# A minibinder against a bacterial death-on-curing toxin

The starting design was a 69-residue, four-helix minibinder that rested mainly through its last three helices on the target, a bacterial death-on-curing family toxin from a type II toxin-antitoxin system. Each variant's structure and change in binding were computer predictions, not measurements.

Target: MDRRWLTIAMAMAFHRESIARFGGSDGVRDAGLLESALARPRNRAAYEEDVSFFALAAEYCLGIVRNHPFVDGNKRSGILAGAVFLTLNGYDFEPEETAIVHMILALAAGEVDGATLARWFEESSRPRSNV

Starting design: SKEALEEFFGGDDILGLLYSVIGLGGNVTPEQRERRVEYLIRIQEAKNVEEAEKILQELKEQIEKDRKQ

Predicted complex (target, then binder):
Amino acid sequence: MDRRWLTIAMAMAFHRESIARFGGSDGVRDAGLLESALARPRNRAAYEEDVSFFALAAEYCLGIVRNHPFVDGNKRSGILAGAVFLTLNGYDFEPEETAIVHMILALAAGEVDGATLARWFEESSRPRSNV
Amino acid sequence: SKEALEEFFGGDDILGLLYSVIGLGGNVTPEQRERRVEYLIRIQEAKNVEEAEKILQELKEQIEKDRKQ
């Protein structure tokens, strides 16, 4: 299965866009923690053959939120990373507005595990039609 | 913590970010969606941050053009 993985350049570009829109201090606090967060989904897929795209999206999100690689905006960047991964891999990510707010609040409180987040990504996504 | 929650609360801003990067929302035609995915693939293939940012800016301009139709 060919999956499209996020890159450092993508993550940096999206982070800067997030800061431009929401404010906060731009910058990478720890480049190694960013590399580690972006490597986790690829590493998981290497040993877990049946892992879903939604579990991998959740891995991106939690990896960024927990590793805290950016100065600011780690929760926004985490959700965005999951969303972009799904979009690159054939899903249309269309979450409900209130659900995004609730998820950000839950991430900030440290109350979200990977299974819950994967379920939210799945419920918020549909396979893209190739027609 | 409540303080952290208040710092990051901003549902309208999150939707704005999703719109500017993924092109979510509204009456997006299949052709528009396919084009936006192609931009994201180009960003994924960029050699460095500066190239990724340039392509992201092009994507944002295309999304704005689509809204004016």

The binder's second helix laid Ile14, Leu17, Leu18, Val21 and Ile22 on a largely hydrophobic surface. Its third helix reached target Arg4 and Asp92, and its fourth ran alongside target Ala9 to Glu17. Every mutation was made in the best binder so far, called the parent.

1. Tryptophan in place of Ile14 and glutamine in place of Val49 spared predicted affinity, and the parent stayed. The tryptophan kept target Ile100 but traded Arg76 and Ile104 for Glu97, while the glutamine kept target Met12 and left Ala9.

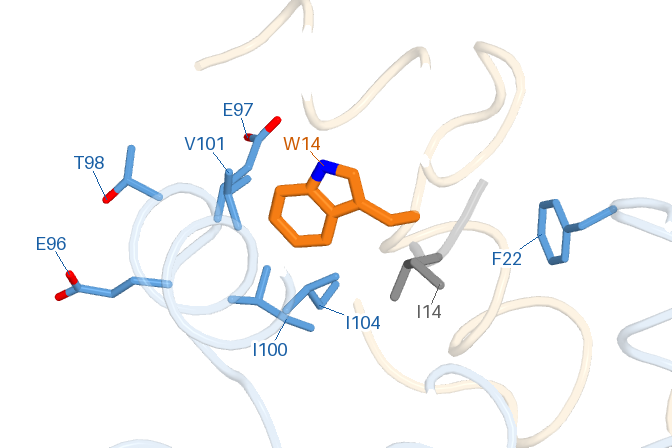
Tryptophan in place of Ile14 near target Glu97, Ile100 and Ile104, with the old side chain gray, the new orange and target residues blue. Dashes in these pictures mark polar contacts in a single prediction; the discussion ignores those that don't recur across predictions.

2. With tyrosine in place of Gly10 and glutamine in place of Ile41, modelled recognition about equalled the parent's. The tyrosine added contact with target Ile104, and the glutamine lay against target Arg4 as isoleucine had. Neither was kept.

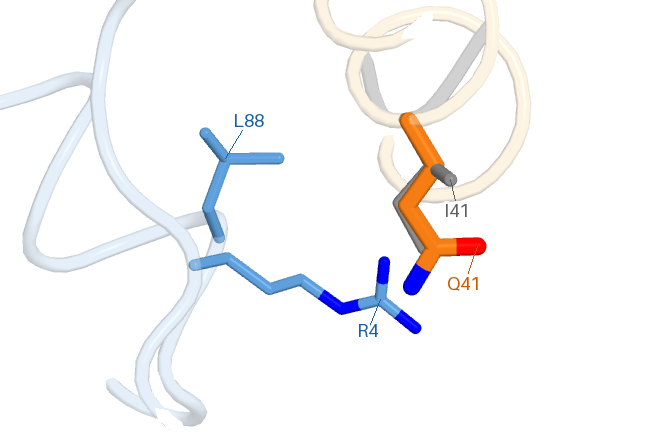
Glutamine in place of Ile41, with target Arg4 and Leu88.

3. The design with methionine in place of Ser1, tyrosine in place of Arg33 and threonine in place of Val37 was predicted to lose affinity. Salt bridges from position 33 to target Asp92 and Glu94 disappeared, and new hydrogen bonds to target Glu94 and Arg128 perhaps could not compensate.

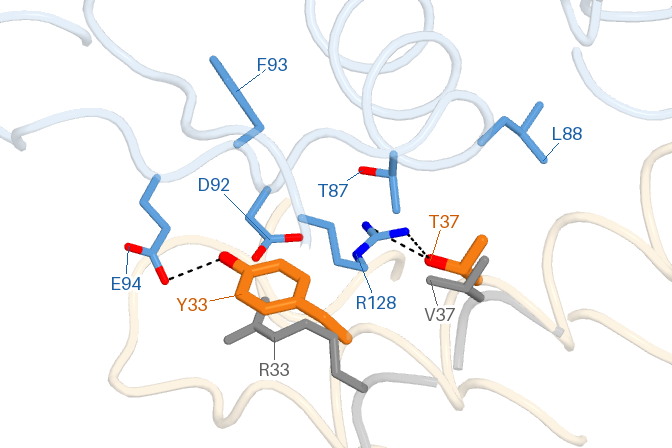
Tyrosine in place of Arg33 and threonine in place of Val37, with target Asp92, Glu94 and Arg128.

4. Leucine in place of Ile22, valine in place of Leu24 and lysine in place of Arg33 boosted predicted affinity, and this design became the parent. Leu22 kept target Ala83, Val84 and Thr87, Val24 met target Glu94 instead of Phe93, and Lys33 bridged only to target Asp92. Binder Leu18 also gained target Pro95. A better fit was plausible, but no single mutation could take the credit.

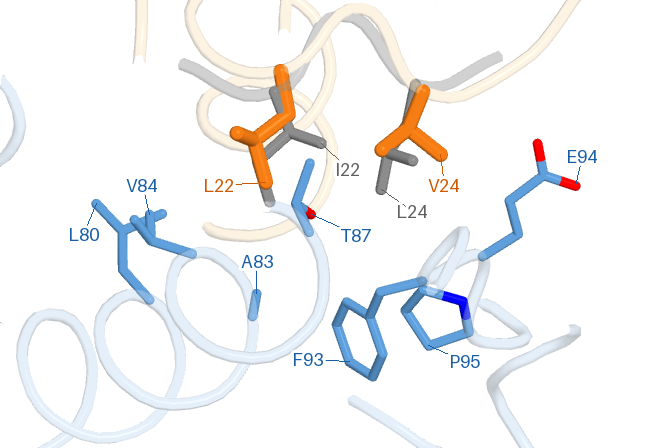
Leucine in place of Ile22 and valine in place of Leu24, with target Ala83, Val84, Phe93 and Glu94.

5. With arginine in place of both Lys2 and Lys33, and serine in place of Asn48, computed recognition roughly matched that of the parent, which stayed. Either positive side chain at position 33 made the salt bridge to target Asp92. The other two new residues only grazed the target.

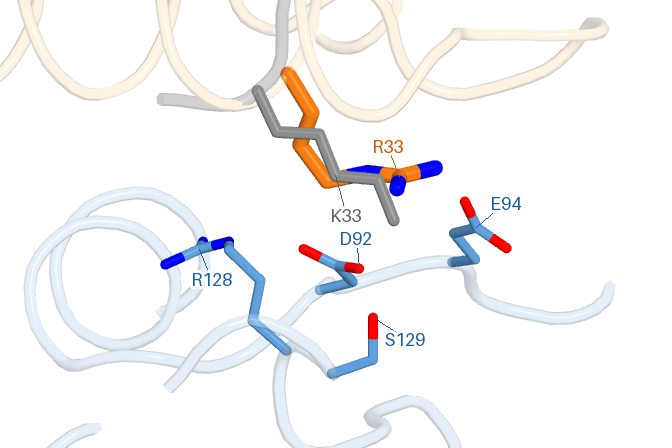
Arginine in place of Lys33, with target Asp92 and Arg128.

6. The design with aspartate in place of both Glu7 and Glu53, and glutamate in place of Phe8, was expected to keep about the parent's affinity and was not adopted. Glu8 gained a salt bridge to target Lys75 while position 53 lost one to target Arg16, possibly an even trade.

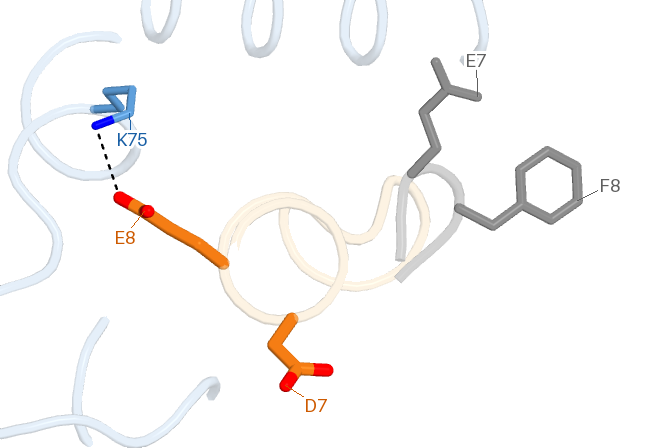
Aspartate in place of Glu7 and glutamate in place of Phe8, with target Lys75 and the old binder laid onto the new pose.

7. Glycine in place of Asp13 and tyrosine in place of Asn48 spared predicted affinity, leaving the parent unchanged. Position 13 nearly let go of target Phe22, apparently a dispensable contact, and position 48 still only brushed target Ala9.

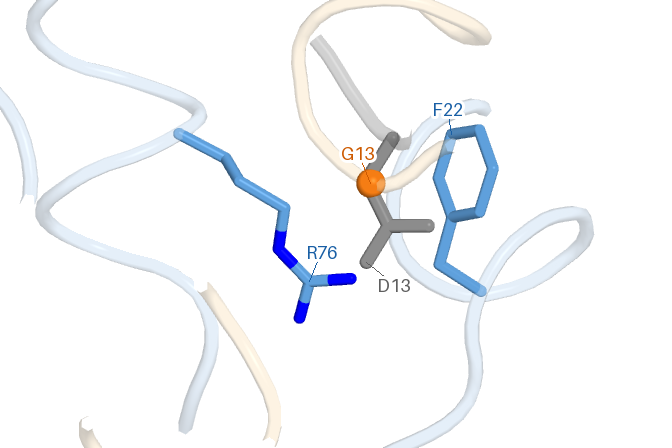
Glycine in place of Asp13, with target Phe22 and Arg76.

8. With lysine in place of Leu17 and histidine in place of Asn48, modelled recognition was poorer than in the parent. The leucine had nestled among target Glu17, Ser18, Arg21 and Phe22. The lysine kept only the last, and the binder shifted, suggesting that a positive charge suited this spot badly.

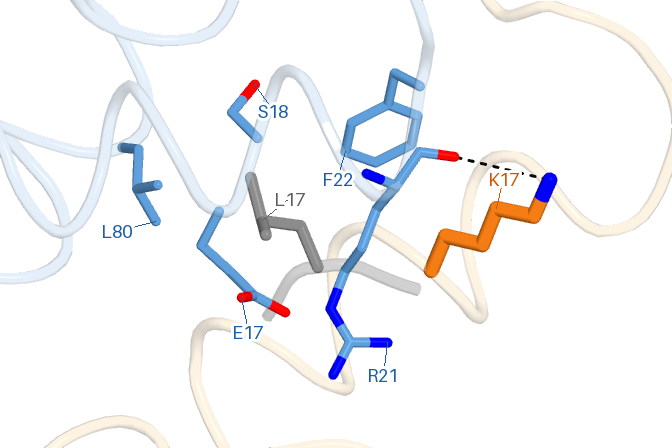
Lysine in place of Leu17, with target Ser18, Arg21 and Phe22.

9. The design with leucine in place of Phe8, tryptophan in place of Leu17 and valine in place of Ala52 was predicted to lose affinity. All three gained contacts, the tryptophan reaching target Leu80. However, binder Ile14 left target Ile100 and binder Leu18 left target Phe93, so the added bulk may have unseated the second helix.

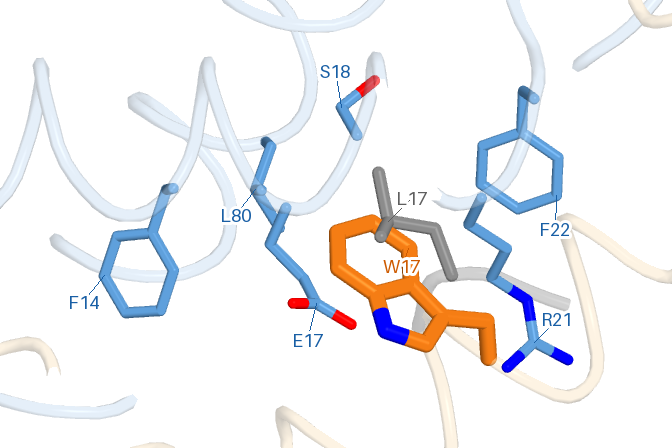
Tryptophan in place of Leu17, with target Phe14, Phe22 and Leu80.

10. Arginine in place of Asp13 and tyrosine in place of Leu40 compromised predicted affinity. The arginine brought a like charge near target Arg76. The tyrosine added target Phe14 and Val84, but binder Leu22 lost target Ala83. Repulsion or crowding could have been responsible.

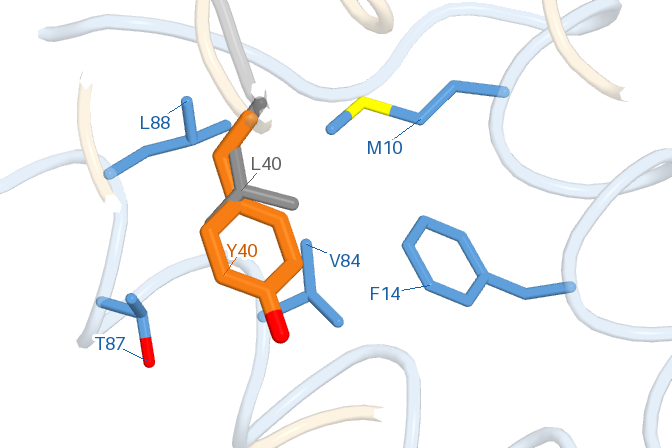
Tyrosine in place of Leu40, with target Phe14, Val84, Thr87 and Leu88.

11. With tryptophan in place of Leu17, leucine in place of Val37 and tyrosine in place of Gln44, computed recognition was far poorer than in the parent. Position 44 lost its hydrogen bonds to target Arg4 and the backbone of target Trp5, and binder Ile14 again left target Ile100. Both losses may have contributed.

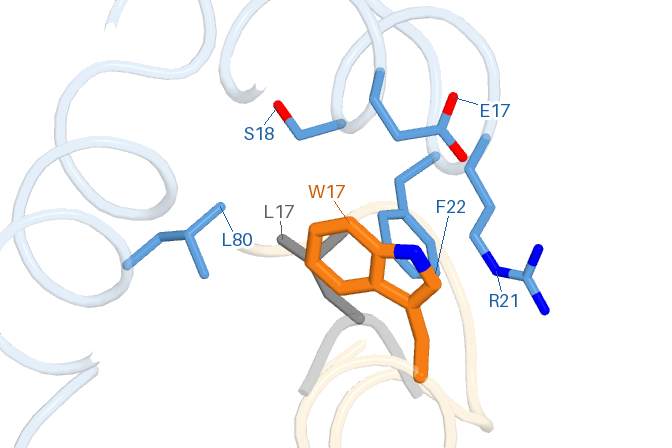
Tryptophan in place of Leu17, with target Arg21, Phe22 and Leu80.

12. The design with lysine in place of Glu7 and arginine in place of Lys33 was expected to keep roughly the parent's affinity, and neither mutation was retained. Lys7 had no lasting contact, and Arg33 preserved the salt bridge to target Asp92.

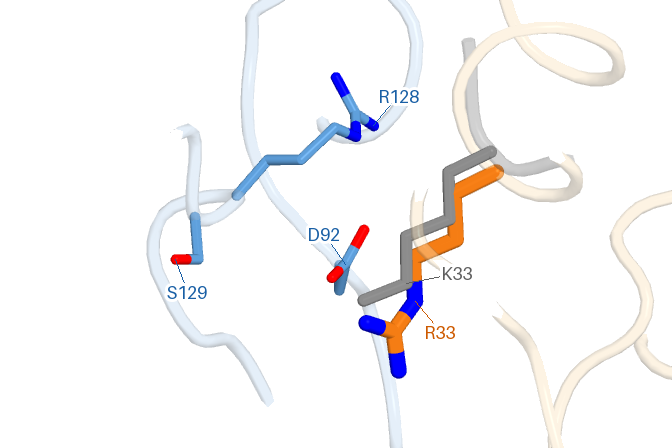
Arginine in place of Lys33, with target Asp92, Arg128 and Ser129.

13. Glutamine in place of Leu22 and leucine in place of Ile43 severely compromised predicted affinity. Position 43 kept target Met10 and Phe14. The glutamine, however, left target Ala83 and Val84 to hydrogen-bond with Thr87 and the Phe93 backbone, and the binder shifted. Those bonds were probably a poor exchange for hydrophobic packing.

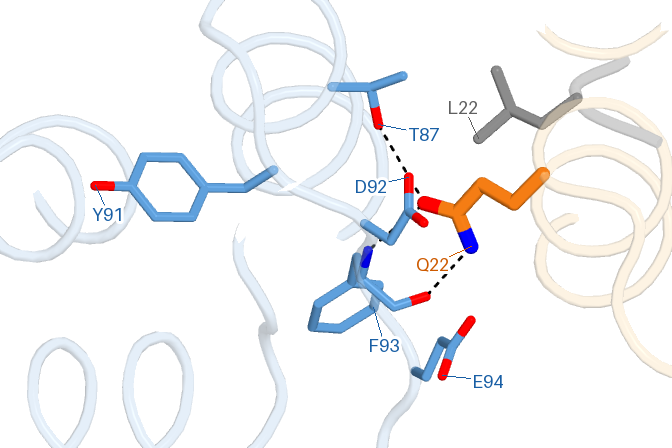
Glutamine in place of Leu22, with target Thr87, Asp92 and Phe93 and the old binder laid onto the new pose.

14. With methionine in place of Leu40 and phenylalanine in place of Gln44, modelled recognition fell far below the parent's. The methionine traded target Thr87 for Phe14. The phenylalanine touched more of the target than glutamine had, but its ring could not hydrogen-bond to target Arg4 or Trp5, a likely cost shared with design 11.

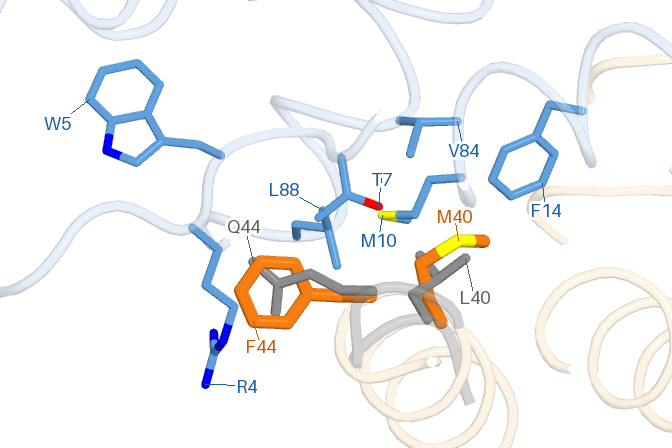
Phenylalanine in place of Gln44 and methionine in place of Leu40, with target Arg4, Trp5, Phe14 and Leu88.

15. The design with lysine in place of both Leu22 and Glu53, and leucine in place of Lys33, was predicted to lose affinity sharply. Lys22 abandoned target Ala83, Val84 and Thr87, Leu33 lost the salt bridge to target Asp92, and Lys53 faced target Arg16 with a like charge. The binder shifted, and any of the three could have hurt.

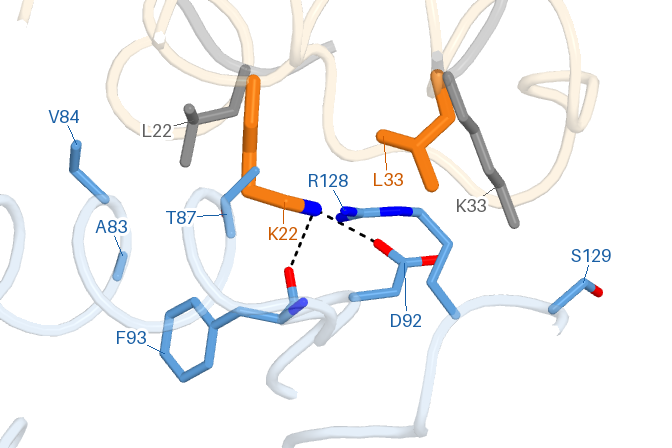
Lysine in place of Leu22 and leucine in place of Lys33, with target Ala83, Val84 and Asp92.

16. Arginine in place of Lys2 and isoleucine in place of Lys60 boosted predicted affinity, giving a new parent. Ile60 still lay against target Glu17, now without a salt bridge. Binder Ser20 gained a hydrogen bond to target Arg21, and binder Val21 regained target Leu80. Arg2 made no lasting contact and had brought no evident gain in design 5, so Ile60 seemed the likelier cause, though its own contacts did not explain why.

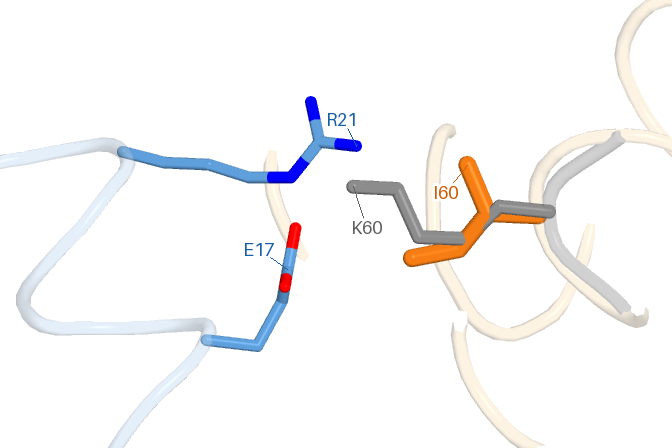
Isoleucine in place of Lys60, with target Glu17 and Arg21.

17. With aspartate in place of Glu6, lysine in place of Leu18 and threonine in place of Ile41, computed recognition was far poorer than in the parent. Asp6 stayed clear of the target, and Thr41 added a hydrogen bond to target Arg4. Lys18 lost target Phe93, making a charge on this hydrophobic patch the leading suspect.

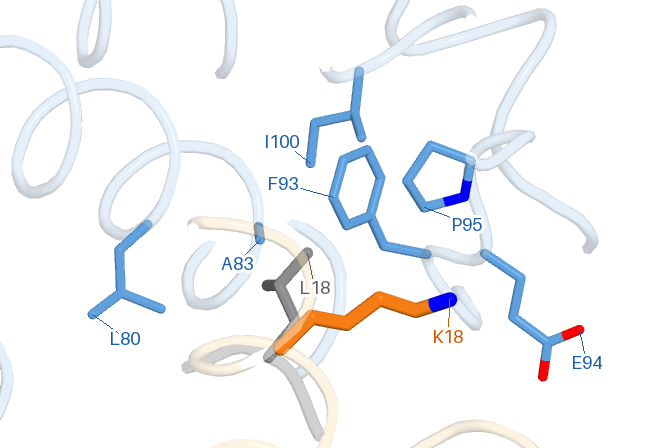
Lysine in place of Leu18, with target Phe93, Pro95 and Ile100.

Design 16 was predicted best overall, carrying Leu22, Val24 and Lys33 from design 4 along with Arg2 and Ile60.

Final design: SREALEEFFGGDDILGLLYSVLGVGGNVTPEQKERRVEYLIRIQEAKNVEEAEKILQELIEQIEKDRKQ

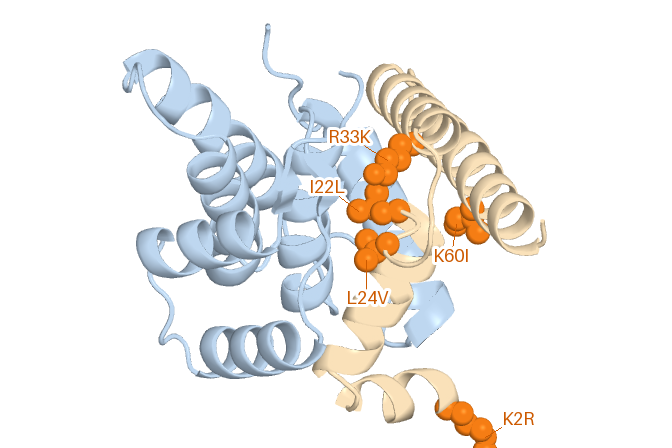
The final complex, with the target pale blue, the binder pale orange and side chains that differ from the start as orange spheres.

The predictions favored a hydrophobic face on the binder's second helix, with leucines at 17, 18 and 22 meeting target Phe22, Phe93 and the Ala83–Val84 patch, respectively. On the third helix they favored leucine at 40, glutamine at 44 to hydrogen-bond with target Arg4 and the Trp5 backbone, and lysine or arginine at 33 to pair with target Asp92. On the fourth, they accepted either acidic residue at 53 and appeared to prefer isoleucine at 60.

Because the mutations came in groups, these preferences remained inferences. The disfavored designs put charged or polar side chains on the leucine face, aromatic rings at binder positions 17, 40 or 44, neutral residues at 33, or positive charges beside target Arg16 or Arg76. Extra contacts alone did not reliably improve predicted binding.